Side-chain choices in a nanobody against a ketosteroid isomerase-like protein

A surface that mixes oily and polar groups poses two problems at once. A binder has to fit the nonpolar side chains closely enough to displace water, while giving new hydrogen-bond partners to the polar groups it covers. The target here, a ketosteroid isomerase-like protein from Alphaproteobacteria, presented such a surface, built mostly from helices and loops.

The target sequence was: MSEESTVLAVAERFFAAVEAGDAATVRDSYAPDVVIWHGHTRQQQDRETNVDTLTQFIALTGDRRYTDRKLRFFPGGFVQQHLLIATSNGGAVLELPAALVCEVADGRITRLEEYFDNAAVIEWSQAPNFA

The starting binder, a nanobody of 123 residues, was: DVQLVESGGGLVQPGGSLRLSCVASGFSLKNFGTGWVRQAPGKGLEWVSYIMVVGRTYYADSVEGRFAISRDNAKNTLYLQMNRLKPEDTAVYYCAKEKSIFFGGDVENMEIAGQGTQVTVSS

Structure prediction before any mutation:
């Protein structure tokens, strides 16, 4: 298997797991010492904290889809740009452009940096029909 | 209209206990993580505790083992059980709501909306 094929397979599994609400597979996609970094906080999360946050997101949404996906390999990792479309349990729709830069080693994500406009998330969470 | 109304503070001797309450309106505790922050006299805000929507709890090192955060989603009320209180715990306590559901116990993701409740620990 080429490095490219292996890295892109990790990406496909990871994003499919989030869409499916499969937090266990998300967790297994991370190395135990993974660093997850978000541009709007400029802070890091460890694996368990990130999985807890994703579990919360999954619990509050009835549907999650990555659309307009642009997935690009680079040696040691991948970049994905996408439009996240998520529907809250009350029917409020989030349309969130985002970019991720990820490093991959030994078939697992070792670093994930995510960039998006958090003001859009806040506005969505305040919608009258959010819950 | 997000409102957070804190109560349950008071004067207590060292080693004593208090239970703080926070009644939320304008949002549901089942949809947002919430927590407690405090402000000691002449000091800035200090994060104390946080509970995620999914029920996992987090504590500052200075209070772990002594304080317990909990909630009653049916009453939309957040609680802080404070045991073995010390003079260093003297502060105005505020409950706080997370700004973004993507991030849990991050102190910068928390905002206060109430007047707080005074806790004074002294002999």
């Amino acid at each position: 298997m080429s490095e490219e094929s292996t890295v892109l397979a990790v990406a496909e599994r990871f994003f499919a797991a989030v869409e499916a609400g499969d937090a266990a597979t998300v967790r297994d996609s991370y190395a135990p010492d993974v660093v997850i970094w978000h541009g709007h906080t400029r802070q890091q999360q460890d694996r368990e904290t990130n999985v807890d946050t994703l579990t919360q997101f999954i619990a509050l949404t009835g549907d999650r889809r990555y659309t307009d996906r642009k997935l690009r390999f680079f040696p040691g990792g991948f970049v994905q740009q996408h439009l996240l479309i998520a529907t809250s349990n009350g029917g409020a729709v989030l349309e969130l452009p985002a970019a991720l830069v990820c490093e991959v080693a030994d078939g697992r994500i070792t670093r994930l940096e995510e960039y998006f406009d958090n003001a859009a998330v806040i506005e969505w969470s305040q919608a009258p029909n959010f819950a | 209209d997000v409102q957070l109304v804190e109560s349950g503070g008071g004067l207590v001797q060292p080693g004593g206990s208090l239970r703080l309450s926070c009644v939320a309106s304008g949002f549901s505790l089942k949809n947002f993580g919430t927590g407690w922050v405090r402000q000691a006299p002449g000091k800035g805000l200090e994060w104390v505790s946080y509970i995620m929507v999914v029920g996992r709890t987090y504590y500052a090192d200075s209070v772990e083992g002594r304080f317990a955060i909990s909630r009653d989603n049916a009453k939309n009320t957040l609680y802080l059980q404070m045991n073995r209180l010390k003079p260093e715990d003297t502060a105005v306590y505020y409950c706080a709501k997370e700004k973004s559901i993507f991030f849990g116990g991050d102190v910068e993701n928390m905002e206060i909306a109430g007047q707080g409740t005074q806790v004074t620990v002294s002999s």

All structures and binding effects were model predictions, and experiments might show something different. Residues were numbered sequentially along each chain, without an antibody numbering scheme.

At the start, the nanobody's first binding loop, CDR1, touched target Leu60 and Ser125. CDR2 lay along the target helix bearing Asp52 and Gln56, and CDR3 reached target Phe57, Phe116 and Trp124. Each mutant was made from the best design so far, called the template, and compared with it.

The mutant N31V/F103L changed Asn31 in CDR1, which lay against target Leu60, and Phe103 in CDR3, which met target His38 and Thr41. In the prediction, the pair seemed unfavorable to binding, and the template stood. The mutant could not be placed reliably on the target, so no contacts explained the loss.

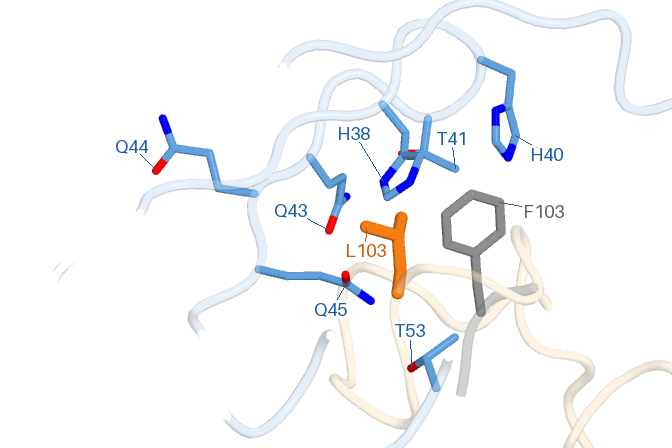
F103L is shown near target His38, Thr41 and Gln45, with the old side chain gray, the new one orange and the target's residues blue. The close-ups each come from a single predicted structure, whose polar contacts are dashed; the discussion ignores those that don't recur across predictions.

R56K/G105H replaced Arg56 in CDR2, which formed a salt bridge with target Asp52, and Gly105 in CDR3, which had no lasting contact. The predicted result was an improvement, and both substitutions entered the template. Lys56 kept the positive charge and the salt bridge, while His105 found no steady partner. These contacts did not explain the gain or assign it to either substitution.

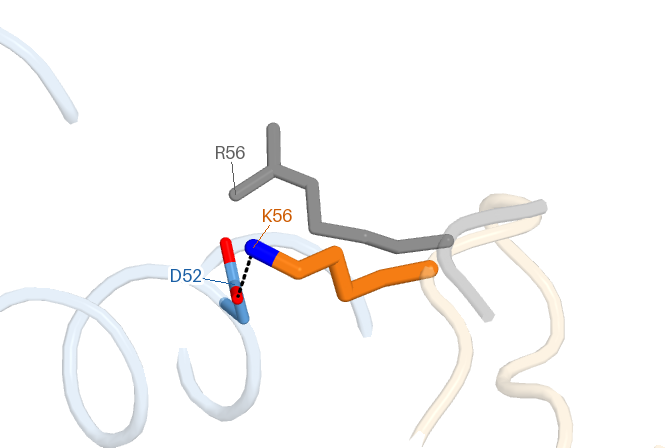
R56K is shown beside target Asp52.

I101M/F103G altered two CDR3 residues. Ile101 touched target Phe57, Leu60 and Trp124 and made a backbone hydrogen bond to Gln56, whereas Phe103 now only grazed the target. What the pair did, basically, was boost predicted binding, and it was carried forward. Met101 lost the hydrogen bond but kept those nonpolar partners and added target Phe130, while Gly103 made little contact. Flexible methionine may have fitted the aromatic cluster better, though removing an underused ring at 103 could also have helped.

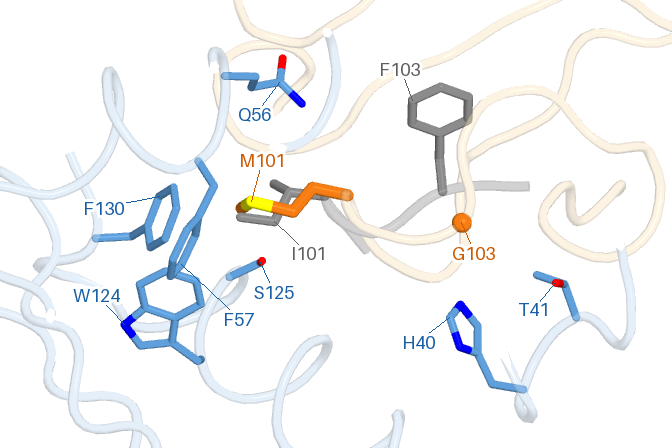
I101M/F103G is shown with target His40, Thr41, Phe57, Trp124 and Phe130.

M101F put a ring where binder Met101 nestled among target Phe57, Leu60, Trp124 and Phe130. The modelled interface was likely far worse than the template's. Phe101 held only Trp124 from that group and also touched target Ser125. Both residues are hydrophobic, so the probable fault was shape, with a rigid ring unable to follow methionine's path.

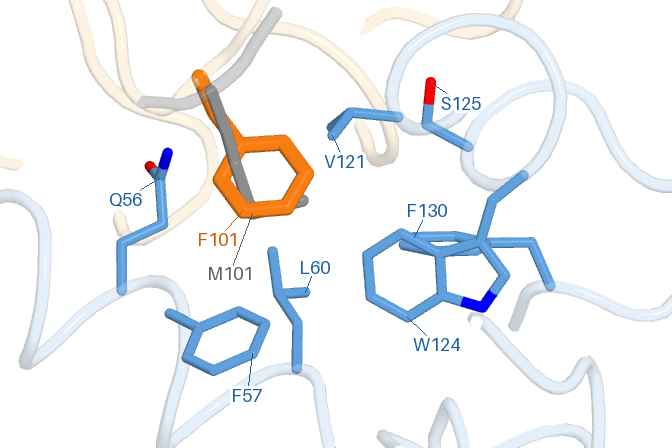
M101F is shown among target Phe57, Leu60, Trp124, Ser125 and Phe130.

S100Y enlarged Ser100 of CDR3, which hydrogen-bonded to target Asn118 and rested against Val121. With tyrosine in place, the nanobody was expected to bind far worse. Tyr100 touched target His40, Thr41 and Asn118 and bonded to the His40 backbone, but the Asn118 bond disappeared, and binder Met101 left target Trp124. The extra bulk probably disturbed the seating of the loop.

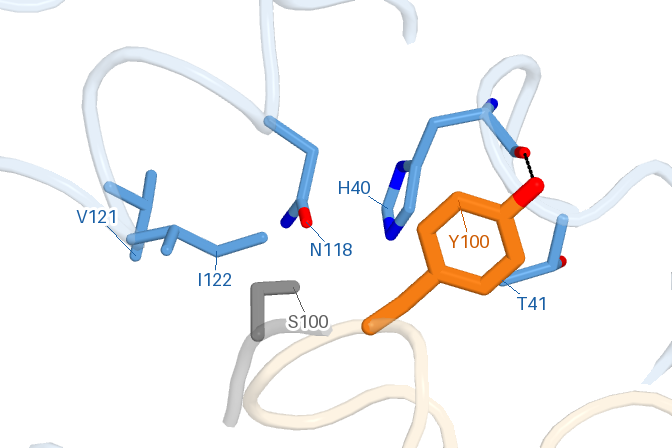
S100Y is shown with target His40, Thr41, Asn118 and Val121.

F102M removed the CDR3 ring that lay against target Phe57, Phe116 and Val121, at a residue whose backbone bonded to target Gln45. Placed in the template, it seemed strongly unfavorable to computed binding. Met102 still reached both phenylalanines but lost Val121 and the hydrogen bond, suggesting that a broad ring filled this space better than a narrow chain.

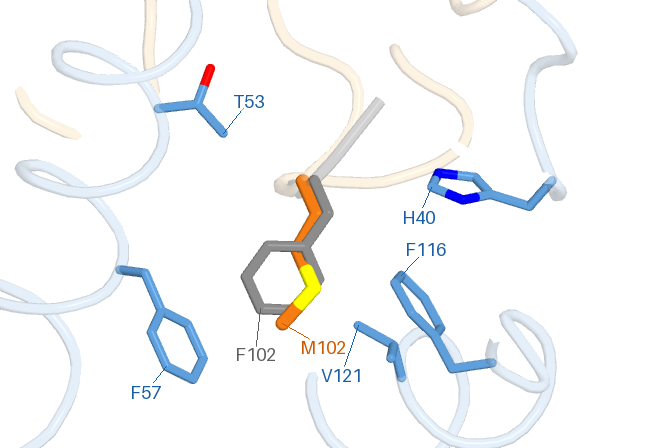
F102M is shown with target Phe57, Phe116 and Val121.

F102I/D106S changed the same ring together with Asp106, a CDR3 residue touching Gln43 on a target strand. In summary, the prediction was a large setback. Ile102 retained only target Phe116, and Ser106 had no stable contact. This agreed with a need for the ring at 102, although the serine may have shared the blame.

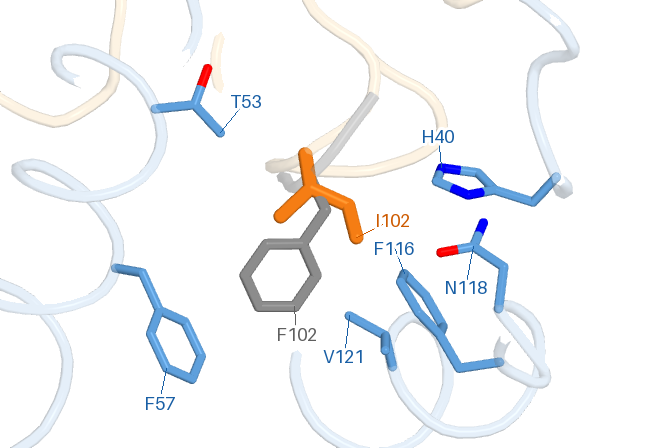
F102I is shown with target Phe57, Phe116 and Val121.

V54T/S100F replaced Val54 in CDR2, which touched target Gln56 and Leu60 and bonded to Gln56 through its backbone, and Ser100, the partner of target Asn118. The basic effect was to reduce predicted binding sharply. Thr54 touched only target Thr55, while Phe100 met target His40, Asn118 and Ile122 without serine's hydrogen bond. Crowding at 100 would match the tyrosine result, but the threonine's effect could not be separated.

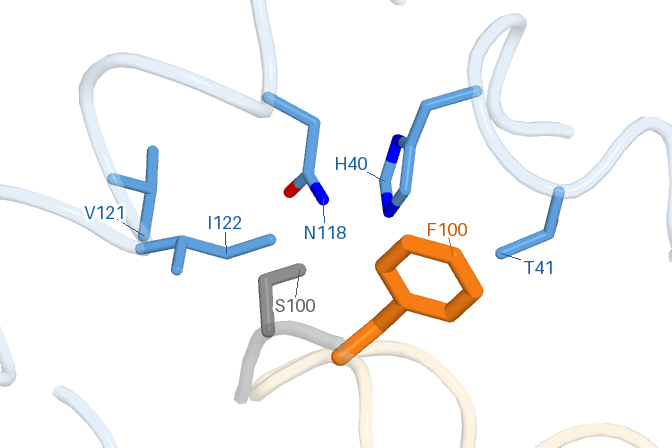
S100F is shown with target His40, Asn118 and Ile122.

M101P exchanged the methionine spanning target Phe57, Leu60, Trp124 and Phe130 for proline. The computed interface was likely worse than that of the template. Pro101 made a backbone hydrogen bond to target Gln56 and touched Leu60 and Val121, but it was apparently too short to reach the aromatic rings.

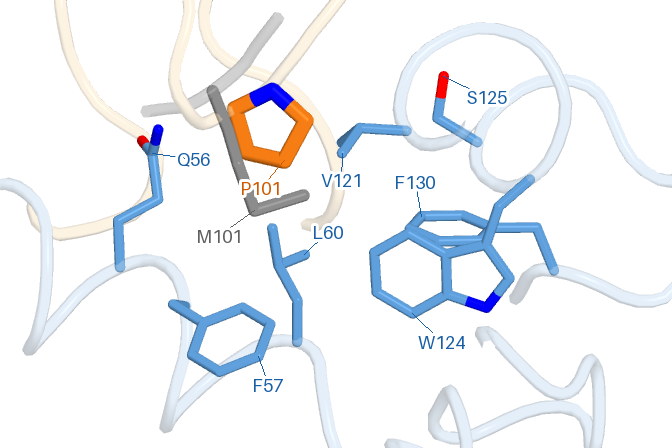
M101P is shown with target Gln56, Phe57, Leu60, Val121 and Trp124.

N109F changed Asn109, late in CDR3, which only brushed target His40 and Thr41. With this substitution, the modelled nanobody plausibly bound worse. Phe109 settled against both residues, but the binder shifted, and its Asn31 lost contact with target Ser125 and Phe130. The local gain may have cost a better fit elsewhere.

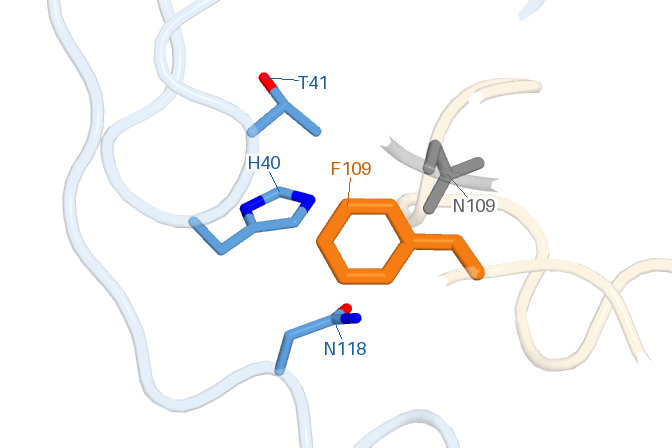
N109F is shown with target His40, Thr41 and Asn118.

G104P replaced a CDR3 glycine that lightly touched target Gln45. It seemed favorable to predicted binding and joined the template. Pro104 leaned on target Gln43, binder Met101 gained a backbone hydrogen bond to target Thr53, and binder Phe102 reached target His38 and His40, although Ser100 lost its bond to target Asn118. Proline restricts the backbone and may have held the loop in a useful shape.

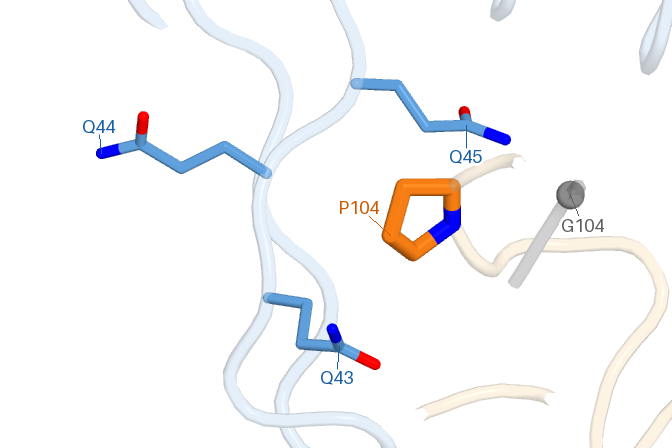
G104P is shown near target Gln43, Gln44 and Gln45, with the old binder laid onto the new pose.

D106L put a nonpolar side chain in place of binder Asp106, which by then hydrogen-bonded to target Gln43. The computed outcome amounted to a large setback. Leu106 still touched Gln43, but its side chain could not accept a hydrogen bond, and the nanobody moved on the target. The aspartate had perhaps helped to steady that arrangement.

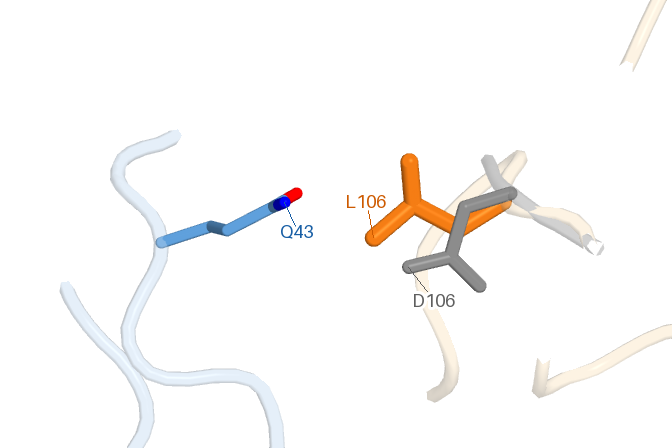
D106L is shown beside target Gln43, with the old binder superimposed on the new pose.

V54I added one carbon to the CDR2 valine that sat against target Gln56 and Leu60. What it did was boost modelled binding, and the mutant became the template. The binder shifted, and Ile54 lay along target Asp52, Thr55 and Gln56, giving up Leu60 and the backbone bond to Gln56. Binder Tyr50 gained a hydrogen bond to that glutamine, and binder Phe32 met target Phe130. The longer branch probably suited this seating on the helix.

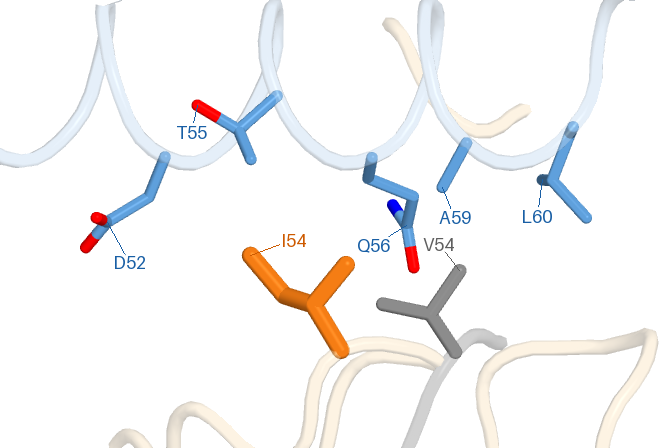
V54I is shown with target Asp52, Thr55, Gln56 and Leu60.

F32L removed the CDR1 ring resting on target Phe130. The predicted interface was likely poorer than the template's. Leu32 merely skimmed target Ile122 and Gln126, the binder moved, and its Tyr50 lost the bond to target Gln56. Contact between the two aromatic residues may have helped to orient the nanobody.

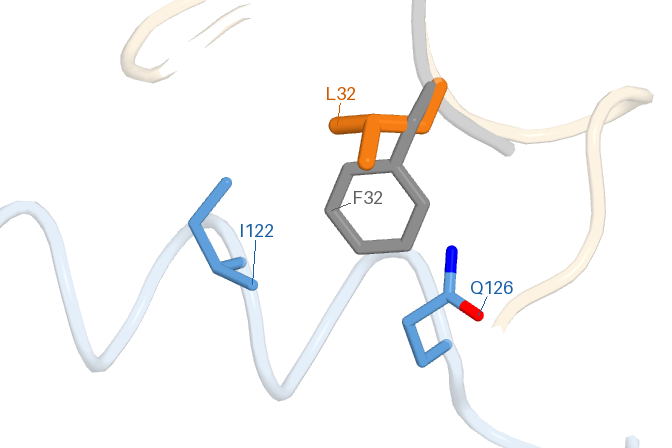
F32L is shown near target Ile122 and Gln126, with the old binder laid onto the new pose.

M101G deleted the side chain touching target Phe57, Leu60 and Trp124. With glycine there, the nanobody was expected to bind far worse. Gly101 offered only a backbone hydrogen bond to target Gln56, and its neighbors Lys99, Ser100 and Phe102 lost hydrogen bonds to the target. An uncovered hydrophobic patch and a looser loop were the likely costs.

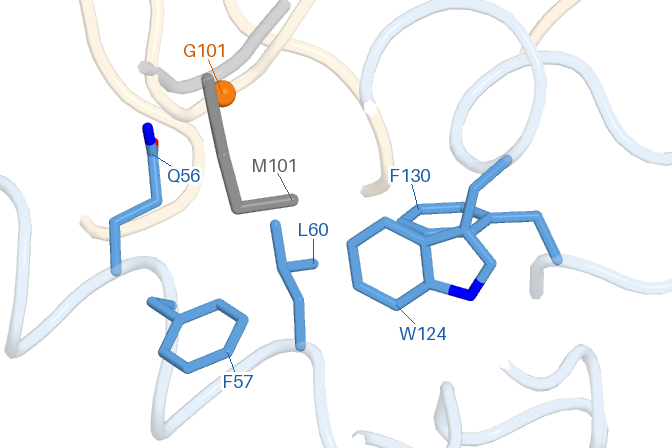
M101G is shown with target Gln56, Phe57, Leu60 and Trp124.

I54L moved the branch point of the side chain lying along target Asp52, Thr55 and Gln56. In the model, this seemed strongly unfavorable to binding. The nanobody shifted, Leu54 took up valine's former contacts with target Gln56 and Leu60, and binder Tyr50 and Phe32 lost their respective partners, Gln56 and Phe130. Since leucine and isoleucine are isomers, branching next to the backbone probably mattered more than size.

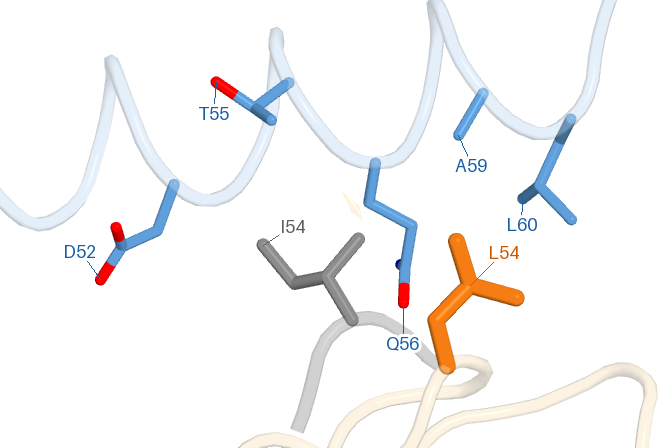
I54L is shown with target Asp52, Thr55, Gln56 and Leu60.

F32P substituted proline for the CDR1 phenylalanine that contacted target Phe130. In sum, it was a predicted setback. Pro32 made no lasting contact, which again suggested that this position needed the reach of the aromatic ring.

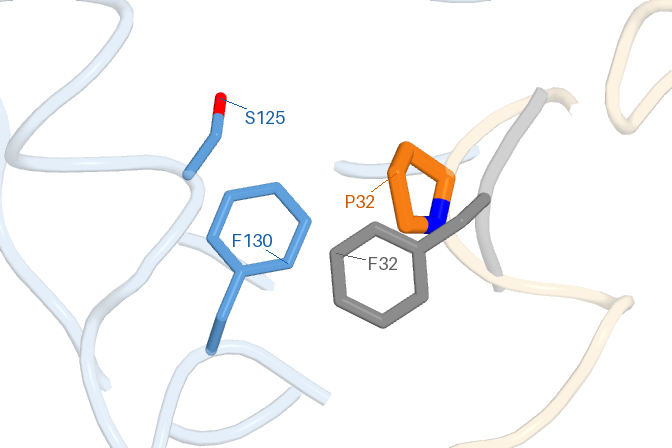
F32P is shown with target Ser125 and Phe130.

The best design overall carried R56K/G105H, I101M/F103G, G104P and V54I. It was predicted to bind far better than the start, and its interface was modelled with confidence.

Its sequence was: DVQLVESGGGLVQPGGSLRLSCVASGFSLKNFGTGWVRQAPGKGLEWVSYIMVIGKTYYADSVEGRFAISRDNAKNTLYLQMNRLKPEDTAVYYCAKEKSMFGPHDVENMEIAGQGTQVTVSS

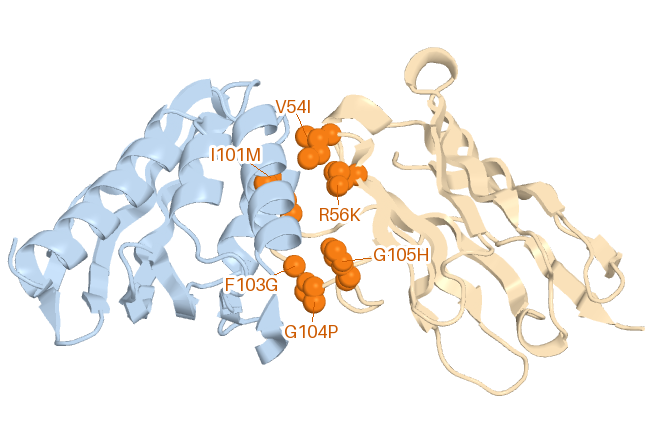
The whole final complex is shown with the target pale blue, the binder pale orange and the side chains that differ from the start as orange spheres.

The predictions favored a hydrophobic center in CDR3, with a long, flexible Met101 against target Phe57, Leu60 and Trp124, and an aromatic Phe102 against target Phe57, Phe116 and Val121. Around it they favored a small Ser100 bonding to target Asn118, a rigid Pro104, and polar residues at 106 and 109. In the other loops they preferred Phe32 against target Phe130, and Ile54 along the helix where Tyr50 and the Val53 backbone bonded to target Gln56. Binder Lys56 and Tyr58 paired with target Asp52, although Lys56, like Gly103 and His105, was never tested alone.

The changes to avoid, by these predictions, were rings at 100, a bulky ring or a short side chain at 101, loss of the ring at 32 or 102, leucine at 54 or 106, and phenylalanine at 109. This target appeared to reward nonpolar side chains only where their shape fitted and the surrounding polar groups still found partners.